Mutating an antibody against a bacterial DUF2249 protein

The target is a bacterial DUF2249 domain-containing protein: MALRWVESMNEIQLDNRGLHPPEPMIRILEALDNMNGPGKLTAIMERQPRFLFPELETRGLRYTCEPNGEGYLLTVERDA

The starting antibody Fv, numbered sequentially along each chain, is: VH: EVQLVQSGAEVKKPGASVKVSCKASGYSILIGFIHWVRQAPGQGLEWMGRIDARSGTANYAQKFQGRVTMTRDTSISTAYMELSRLRSDDTAVYYCARYQFWYWGQGTLVTVSS VL: QSVLTQPPSVSEAPRQRVTISCSGSSSNFGSLDVHWYQQLPGKAPKLLIYYNNERPAGVSDRFSGSKSGTSASLAISGLQSEDEADYYCAAGDSSFKHLVFGGGTKLTVL

Predicted starting complex, target first:
């Protein structure tokens, strides 16, 4: 199993501040769809993306959404 | 800027099948969930199911289980809903919607009459 | 299965305020987020209010939403003839398997 090779190639960082819903969700979903294989997405958010969570859960992705300054930091991970 | 364009109206006999298409336009290919909702004349909105565009996995409302099939073709950014063994009470406008119902297609009237 | 109850119709005079109610069983309604859709005649539904009281960009502040533990309400102030439409509440939690629509309310502006 070549987990190291695939995992090290996928890291995405998004800054969704200043965007209005649903644009942050769309950008995150598009980035995740283009992430072929294991990887990690982080996104700076102004609010919790509650519409997004069901889609992440249905896709079996691990995520956290923690307060960060005046907003939130979303982390989404796809395991090997 | 996100548009969902559906196929045109159809007239069907009872017992037939209908397949409605829903094409996404803009930069994005078909991503996320595409939901299907119908509305009989003078009636409310009824959720039929959804498909995950990436995996092709679909989930259906229990009422339609066994009669509905939802598919997609990512190469042309198009989702499909097929309803079989049509009966008169399937006469409705059928809508696709994406991004948790933020955007809707224009609707497709399906008329089932003998 | 969850049922959302709305009055079938409401009416009110121009420039007045109207409210449209949406209620479900108290056992699970309190944990649900309520959304509202406007459907103009012959058109697809349009998202009007999400997460009980939030407005999408481009939606007038004449539209407002609220929710208590037993019901949700859509309020429309400064009624205009262009507000004549069907209005639907919808509810769901983080599991979209529970997203359902109310029966709809026809608003008439007299």
């Amino acid at each position: 199993m070549a987990l190291r090779w695939v995992e090290s190639m996928n890291e995405i960082q998004l800054d969704n501040r200043g965007l209005h819903p649903p644009e942050p969700m769309i950008r995150i979903l598009e980035a995740l769809d283009n992430m072929n294989g294991p990887g990690k997405l982080t996104a700076i958010m102004e609010r919790q993306p509650r519409f997004l969570f069901p889609e992440l859960e249905t896709r079996g992705l691990r995520y956290t959404c923690e307060p960060n300054g005046e907003g939130y930091l979303l982390t989404v991970e796809r395991d090997a | 800027e996100v548009q969902l364009v559906q196929s045109g109206a159809e007239v069907k006999k009872p017992g037939a099948s209908v397949k409605v298409s829903c094409k996404a336009s803009g930069y994005s290919i078909l991503i996320g969930f595409i939901h299907w909702v119908r509305q009989a004349p003078g009636q409310g909105l009824e959720w039929m199911g959804r498909i995950d565009a990436r995996s092709g996995t679909a989930n259906y409302a229990q009422k339609f289980q066994g009669r509905v099939t939802m598919t997609r073709d990512t190469s042309i950014s198009t989702a499909y809903m097929e309803l079989s063994r049509l009966r008169s009470d399937d006469t409705a406008v059928y809508y696709c919607a994406r991004y948790q119902f933020w955007y809707w297609g224009q609707g497709t009237l399906v008329t089932v009459s003998s | 299965q969850s049922v959302l109850t709305q009055p079938p119709s409401v009416s009110e005079a121009p420039r007045q305020r109207v409210t449209i109610s949406c209620s479900g069983s108290s056992s699970n309604f309190g944990s649900l987020d309520v959304h509202w859709y406007q459907q103009l005649p012959g058109k697809a539904p349009k998202l009007l209010i999400y997460y009980n009281n939030e407005r999408p960009a481009g939606v007038s502040d004449r539209f407002s939403g609220s929710k208590s533990g037993t019901s949700a309400s859509l309020a429309i102030s400064g009624l205009q003839s262009e507000d004549e439409a069907d209005y639907y509440c919808a509810a769901g939690d983080s599991s979209f398997k529970h997203l359902v629509f109310g029966g709809g309310t026809k608003l008439t502006v007299l």

All structures and binding outcomes here are computational predictions, and none has been measured.

What happens with Y to F at VH position 99, in CDR-H3, and G to T at VL position 92, in CDR-L3? The variant scores above the start and becomes the current lead. VH Y99 lay against target M25, I26 and L29, whereas F99 keeps only I26, and VL position 92 makes no lasting contact either way. A ring without a hydroxyl may suit this hydrophobic patch, but neither mutation is tested alone.

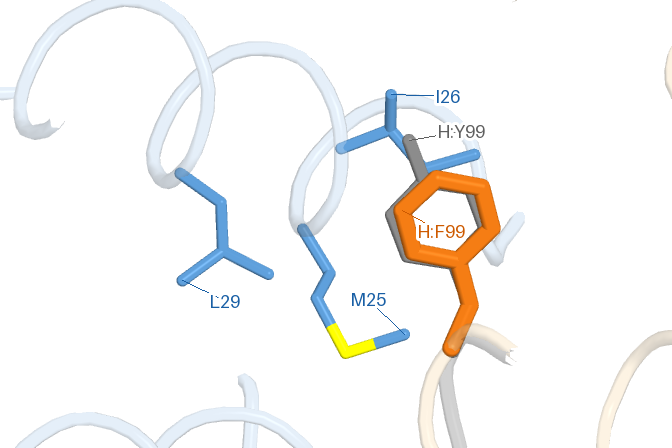
Y to F at VH position 99 beside target M25, I26 and L29, with the old side chain gray, the new one orange and target residues blue. Dashes in these pictures mark polar contacts in a single prediction; the text counts only contacts that most of the models share.

How does Y to F fare at VL framework position 50? It is predicted to strengthen binding and is carried forward. Both rings rest on target P21 and F51. The tyrosine hydrogen-bonded to target R47 in the starting design but no longer does in the lead, so the mutation may remove a polar group left without a partner.

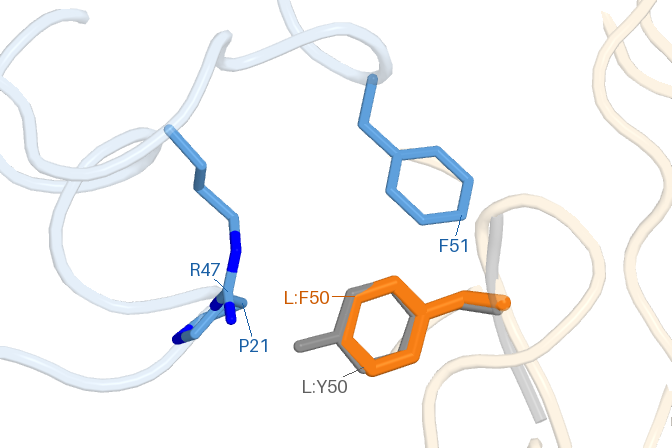
Y to F at VL position 50, with target P21, R47 and F51.

Does I to L at VH position 31, in CDR-H1, matter? It does, scoring below the current lead. Leucine keeps isoleucine's contacts with target L29 and E30 and adds D33. The contacts do not explain the loss, though isoleucine's branching near the backbone may fit this loop better.

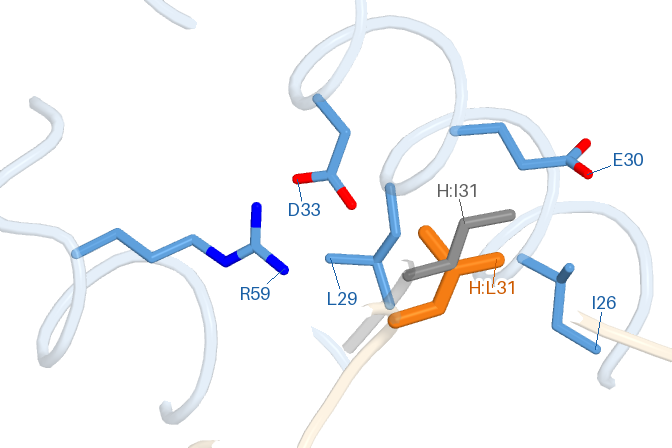
I to L at VH position 31, with target L29, E30 and D33.

What about R to T at VH position 50, with F to Y at VL position 50 and Y to N at VL position 51? Together they are predicted to weaken binding. VL Y51 in CDR-L2 lay against target R50 and F51 and hydrogen-bonded to their backbone, but the shorter asparagine only grazes them. VL position 50 also loses target F51, and VH position 50 its faint touch on target T58. Reduced cover of target F51 is a plausible cause.

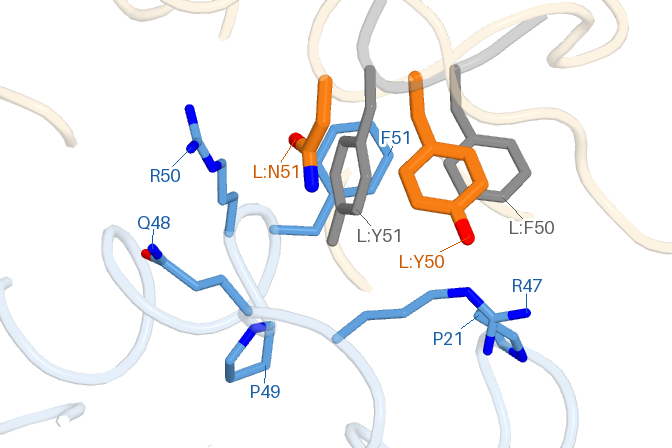
Y to N at VL position 51 and F to Y at VL position 50, with target P21, R50 and F51.

Suppose I to L at VH position 31 comes with P to A at VL position 56? The pair scores below the lead. VH L31 again adds target D33, while VL position 56 has no stable contact as either residue. Nearby, VL A57 reaches target H20 and VL F50 loses target F51. The leucine, unfavorable alone, may be enough to explain the result.

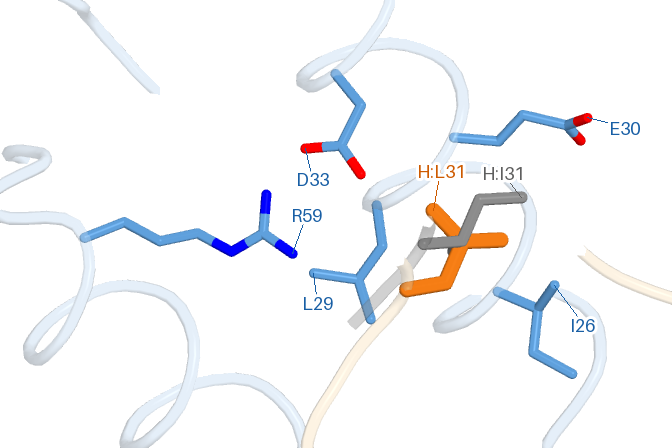
I to L at VH position 31, with target I26, L29, E30 and D33.

What follows from R to Y at VH position 54, H to I at VL position 35 and F to H at VL position 96? The combination is predicted to be severely damaging. VH R54 in CDR-H2 formed a salt bridge with target D33, which neutral tyrosine can only lean against. VL I35 still meets target F51, and VL H96 gains target P54. The lost charge pair is the likeliest culprit, though it is not isolated.

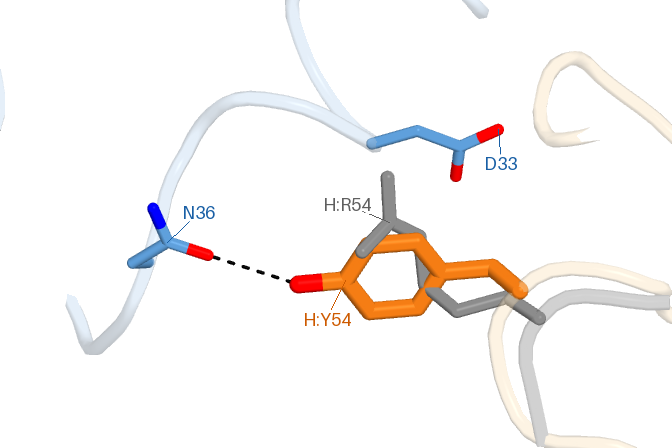
R to Y at VH position 54, with target D33 and N36.

Now take three VH mutations, D to N at position 52, F to Y at position 99 and W to S at position 102: what is the effect? The variant scores far below the lead. The complex cannot be modelled reliably, so the new contacts are unknown. In the lead, VH W102 in CDR-H3 spans target P21, P22 and F51, a surface that little serine is unlikely to cover.

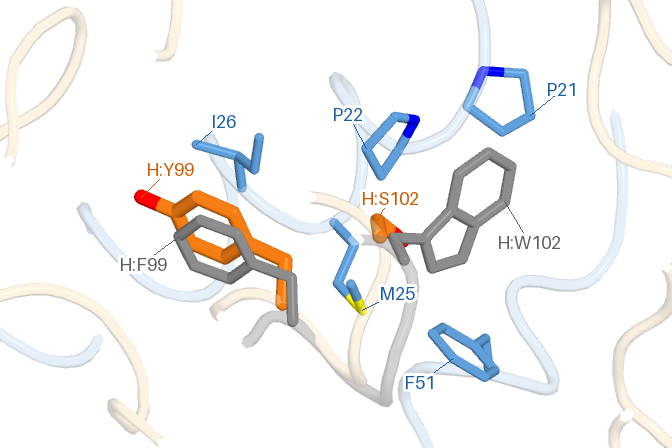
W to S at VH position 102 and F to Y at VH position 99, with target P21, P22, I26 and F51.

And W to Y at VH position 102, by itself? This is predicted to weaken binding greatly. Tyrosine holds target P21 and P22 but misses F51, and VL F50 and Y51 lose their packing on that residue too. Tryptophan's larger double ring appears to hold this hydrophobic cluster together.

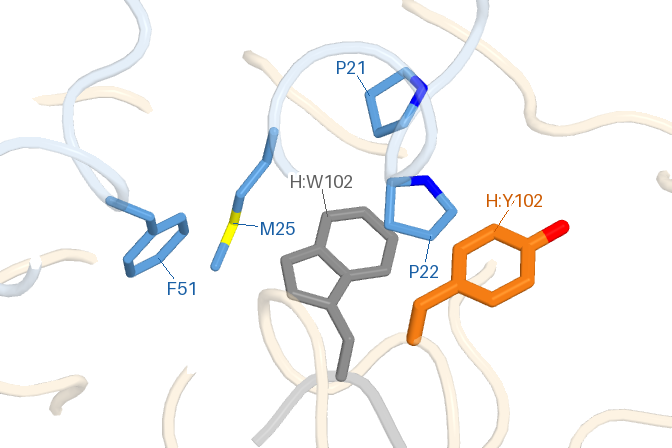
W to Y at VH position 102, with target P21, P22 and F51.

Where do Y to M at VH position 27, H to I at VL position 35 and F to T at VL position 96 leave us? They score below the lead. VH position 27 still meets target I26, VL position 35 still meets target F51, and VL position 96 remains out of steady contact. Three rings are gone, which may matter for shape, but the contacts offer no explanation.

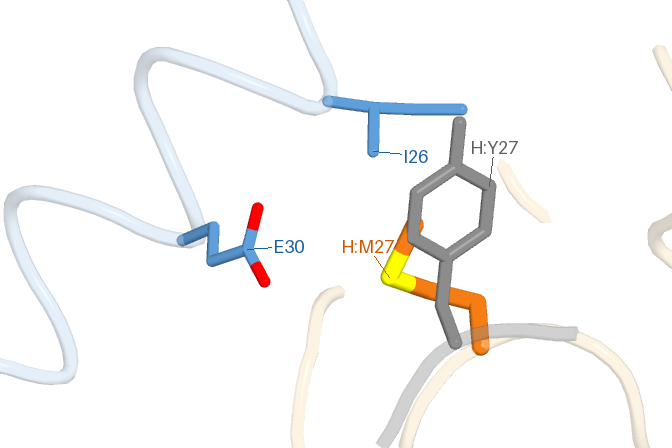
Y to M at VH position 27, with target I26 and E30.

How do F to Y at VL position 50 and N to D at VL position 52 compare with the lead? They are predicted to be damaging. The ring keeps target P21 and F51, and VL position 52 finds no stable partner before or after. The restored hydroxyl may be responsible, as tyrosine was already the poorer choice here.

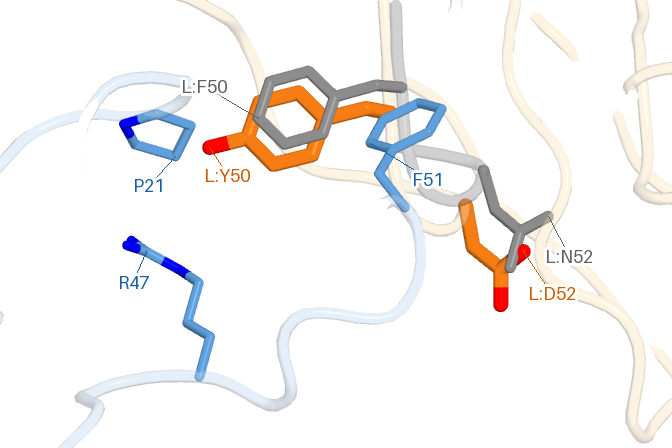
F to Y at VL position 50 and N to D at VL position 52, with target P21, R47 and F51.

Consider G to S at VH position 32, R to G at VH position 50 and F to L at VL position 96: what results? The trio is predicted to be advantageous, and all three enter the lead. The new side chains contribute little directly: VH S32 brushes target E55 and R59, VH G50 gives up a faint contact with target T58, and VL L96 just reaches target P54.

Around them, VH Y27 gains target E30, and VH I31 gains target D33 and a backbone hydrogen bond to target R59, although VH F33 stops packing against target E55. CDR-H1 may be seated better, but no single mutation can take the credit.

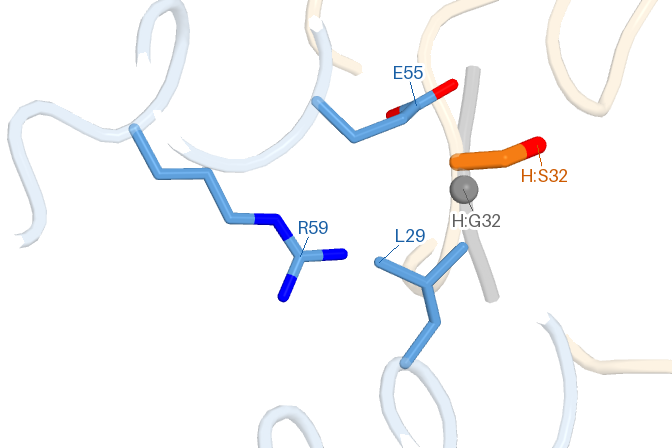
G to S at VH position 32, with target L29, E55 and R59.

In this new setting, what does W to Y at VH position 102 do? It scores far below the current lead. The smaller ring again loses target F51, and VH Q100 loses a hydrogen bond to target E55. VL L99 picks up target F51, apparently without compensating.

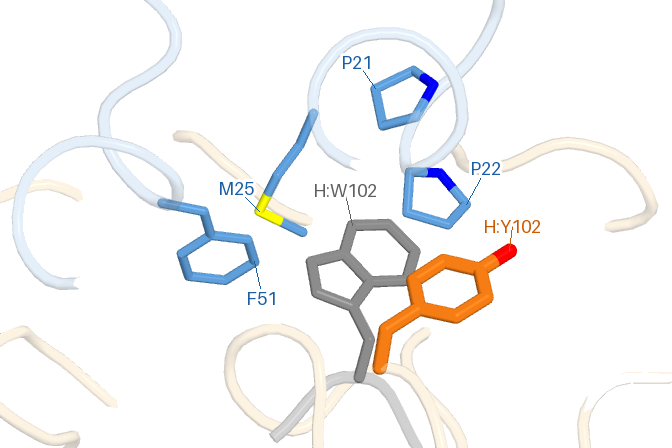
W to Y at VH position 102, with target P21, P22, M25 and F51.

What if W to Y at VH position 102 is paired with F to Y at VL position 50? A large weakening of binding is predicted. VL Y50 keeps target P21 and F51, and VH Y102 now hydrogen-bonds to the backbone of target P21. Yet Y102 still misses target F51, which suggests that one polar bond cannot replace tryptophan's broad surface.

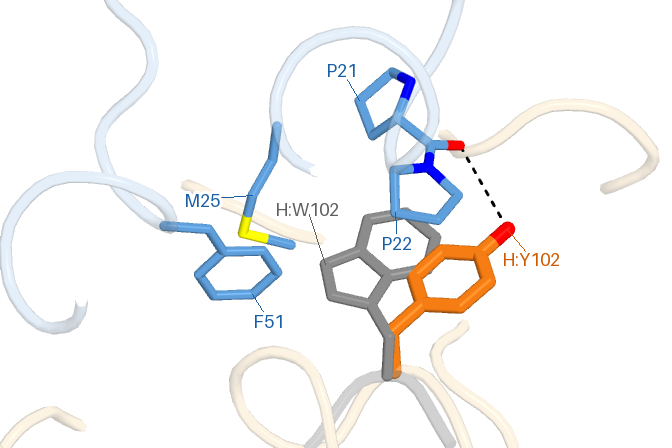
W to Y at VH position 102, with target P21, P22 and F51.

How about I to L at VH position 31, F to Y at VL position 50 and L to F at VL position 96? This variant scores below the lead. The first two retain their contacts, while VL F96 loses the light touch on target P54. Both VH L31 and VL Y50 were disfavored earlier, a reminder that having the same partners need not mean fitting equally well.

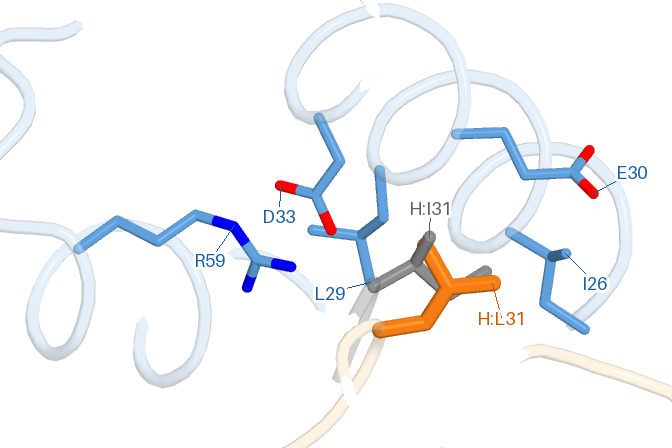
I to L at VH position 31, with target L29, E30, D33 and R59.

What comes of L to Q at VH position 30, E to R at VL position 54 and L to S at VL position 96? Binding is predicted to weaken. VH Q30 gains hydrogen bonds to target D33 and R59, which leucine merely skimmed, and VL S96 leaves target P54. VL E54, however, formed a salt bridge with target R47, and arginine sets two positive charges side by side. That reversal probably outweighs the new bonds.

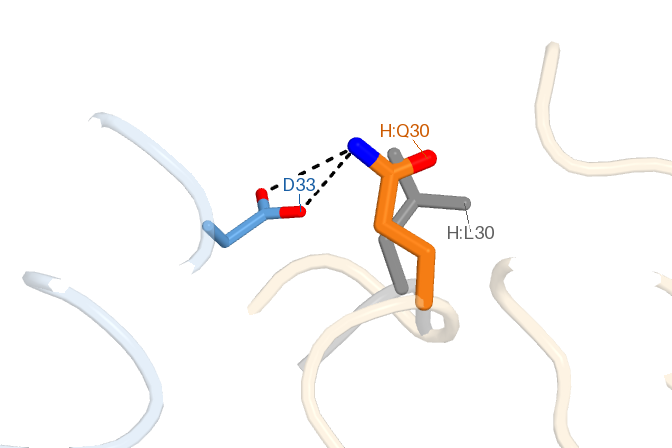
L to Q at VH position 30, with target D33.

What would you expect from F to M at VH position 33, Y to T at VH position 103 and L to G at VL position 96? They are predicted to be highly damaging. VH M33 keeps the backbone hydrogen bond to target E55 but loses the ring's contact with T58. VH T103 no longer reaches target P22, while VL G96 stays marginally near target P54. Losing aromatic packing at two separate sites may account for the drop.

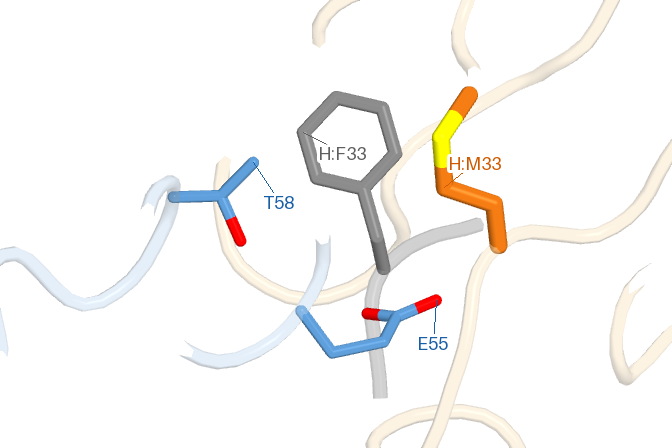
F to M at VH position 33, with target E55 and T58.

And three VL mutations, H to V at position 35, Y to L at position 51 and E to Q at position 54? The variant scores far below the lead. VL V35 still touches target F51, and VL L51 keeps target R50 and F51, but leucine cannot make tyrosine's hydrogen bonds to their backbone. Target R47 loses both the tyrosine ring and its salt bridge to VL E54. Hydrophobic contact alone seems insufficient here.

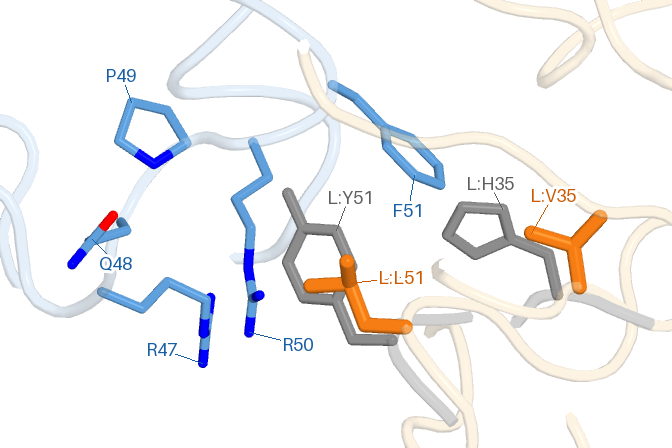
Y to L at VL position 51 and H to V at VL position 35, with target R47, R50 and F51.

The best design therefore carries F99, S32 and G50 in VH and T92, F50 and L96 in VL. It scores far above the start, with a moderately confident predicted interface: VH: EVQLVQSGAEVKKPGASVKVSCKASGYSILISFIHWVRQAPGQGLEWMGGIDARSGTANYAQKFQGRVTMTRDTSISTAYMELSRLRSDDTAVYYCARFQFWYWGQGTLVTVSS VL: QSVLTQPPSVSEAPRQRVTISCSGSSSNFGSLDVHWYQQLPGKAPKLLIFYNNERPAGVSDRFSGSKSGTSASLAISGLQSEDEADYYCAATDSSLKHLVFGGGTKLTVL

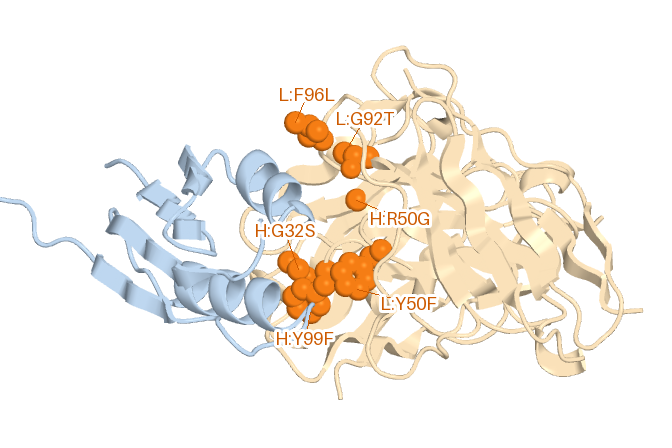
The final complex, with the target pale blue, the binder pale orange and side chains that differ from the start as orange spheres.

So what does this target want? The predictions favor aromatic cover of target P21, P22 and F51, above all tryptophan at VH position 102, supported by VH Y103 and by phenylalanine rather than tyrosine at VL position 50. Along the target helix bearing I26 and L29, they favor VH F99, Y27 and I31, with isoleucine preferred to leucine.

Mostly on the evidence of combined mutations, they also favor a ring at VH position 33 against target T58, VL H35 beside target F51, VL Y51 bonding to the backbone of target R50 and F51, and opposite charges pairing VH R54 with target D33 and VL E54 with target R47. They argue against shrinking the rings, breaking those salt bridges, or assuming that an extra contact makes a better design.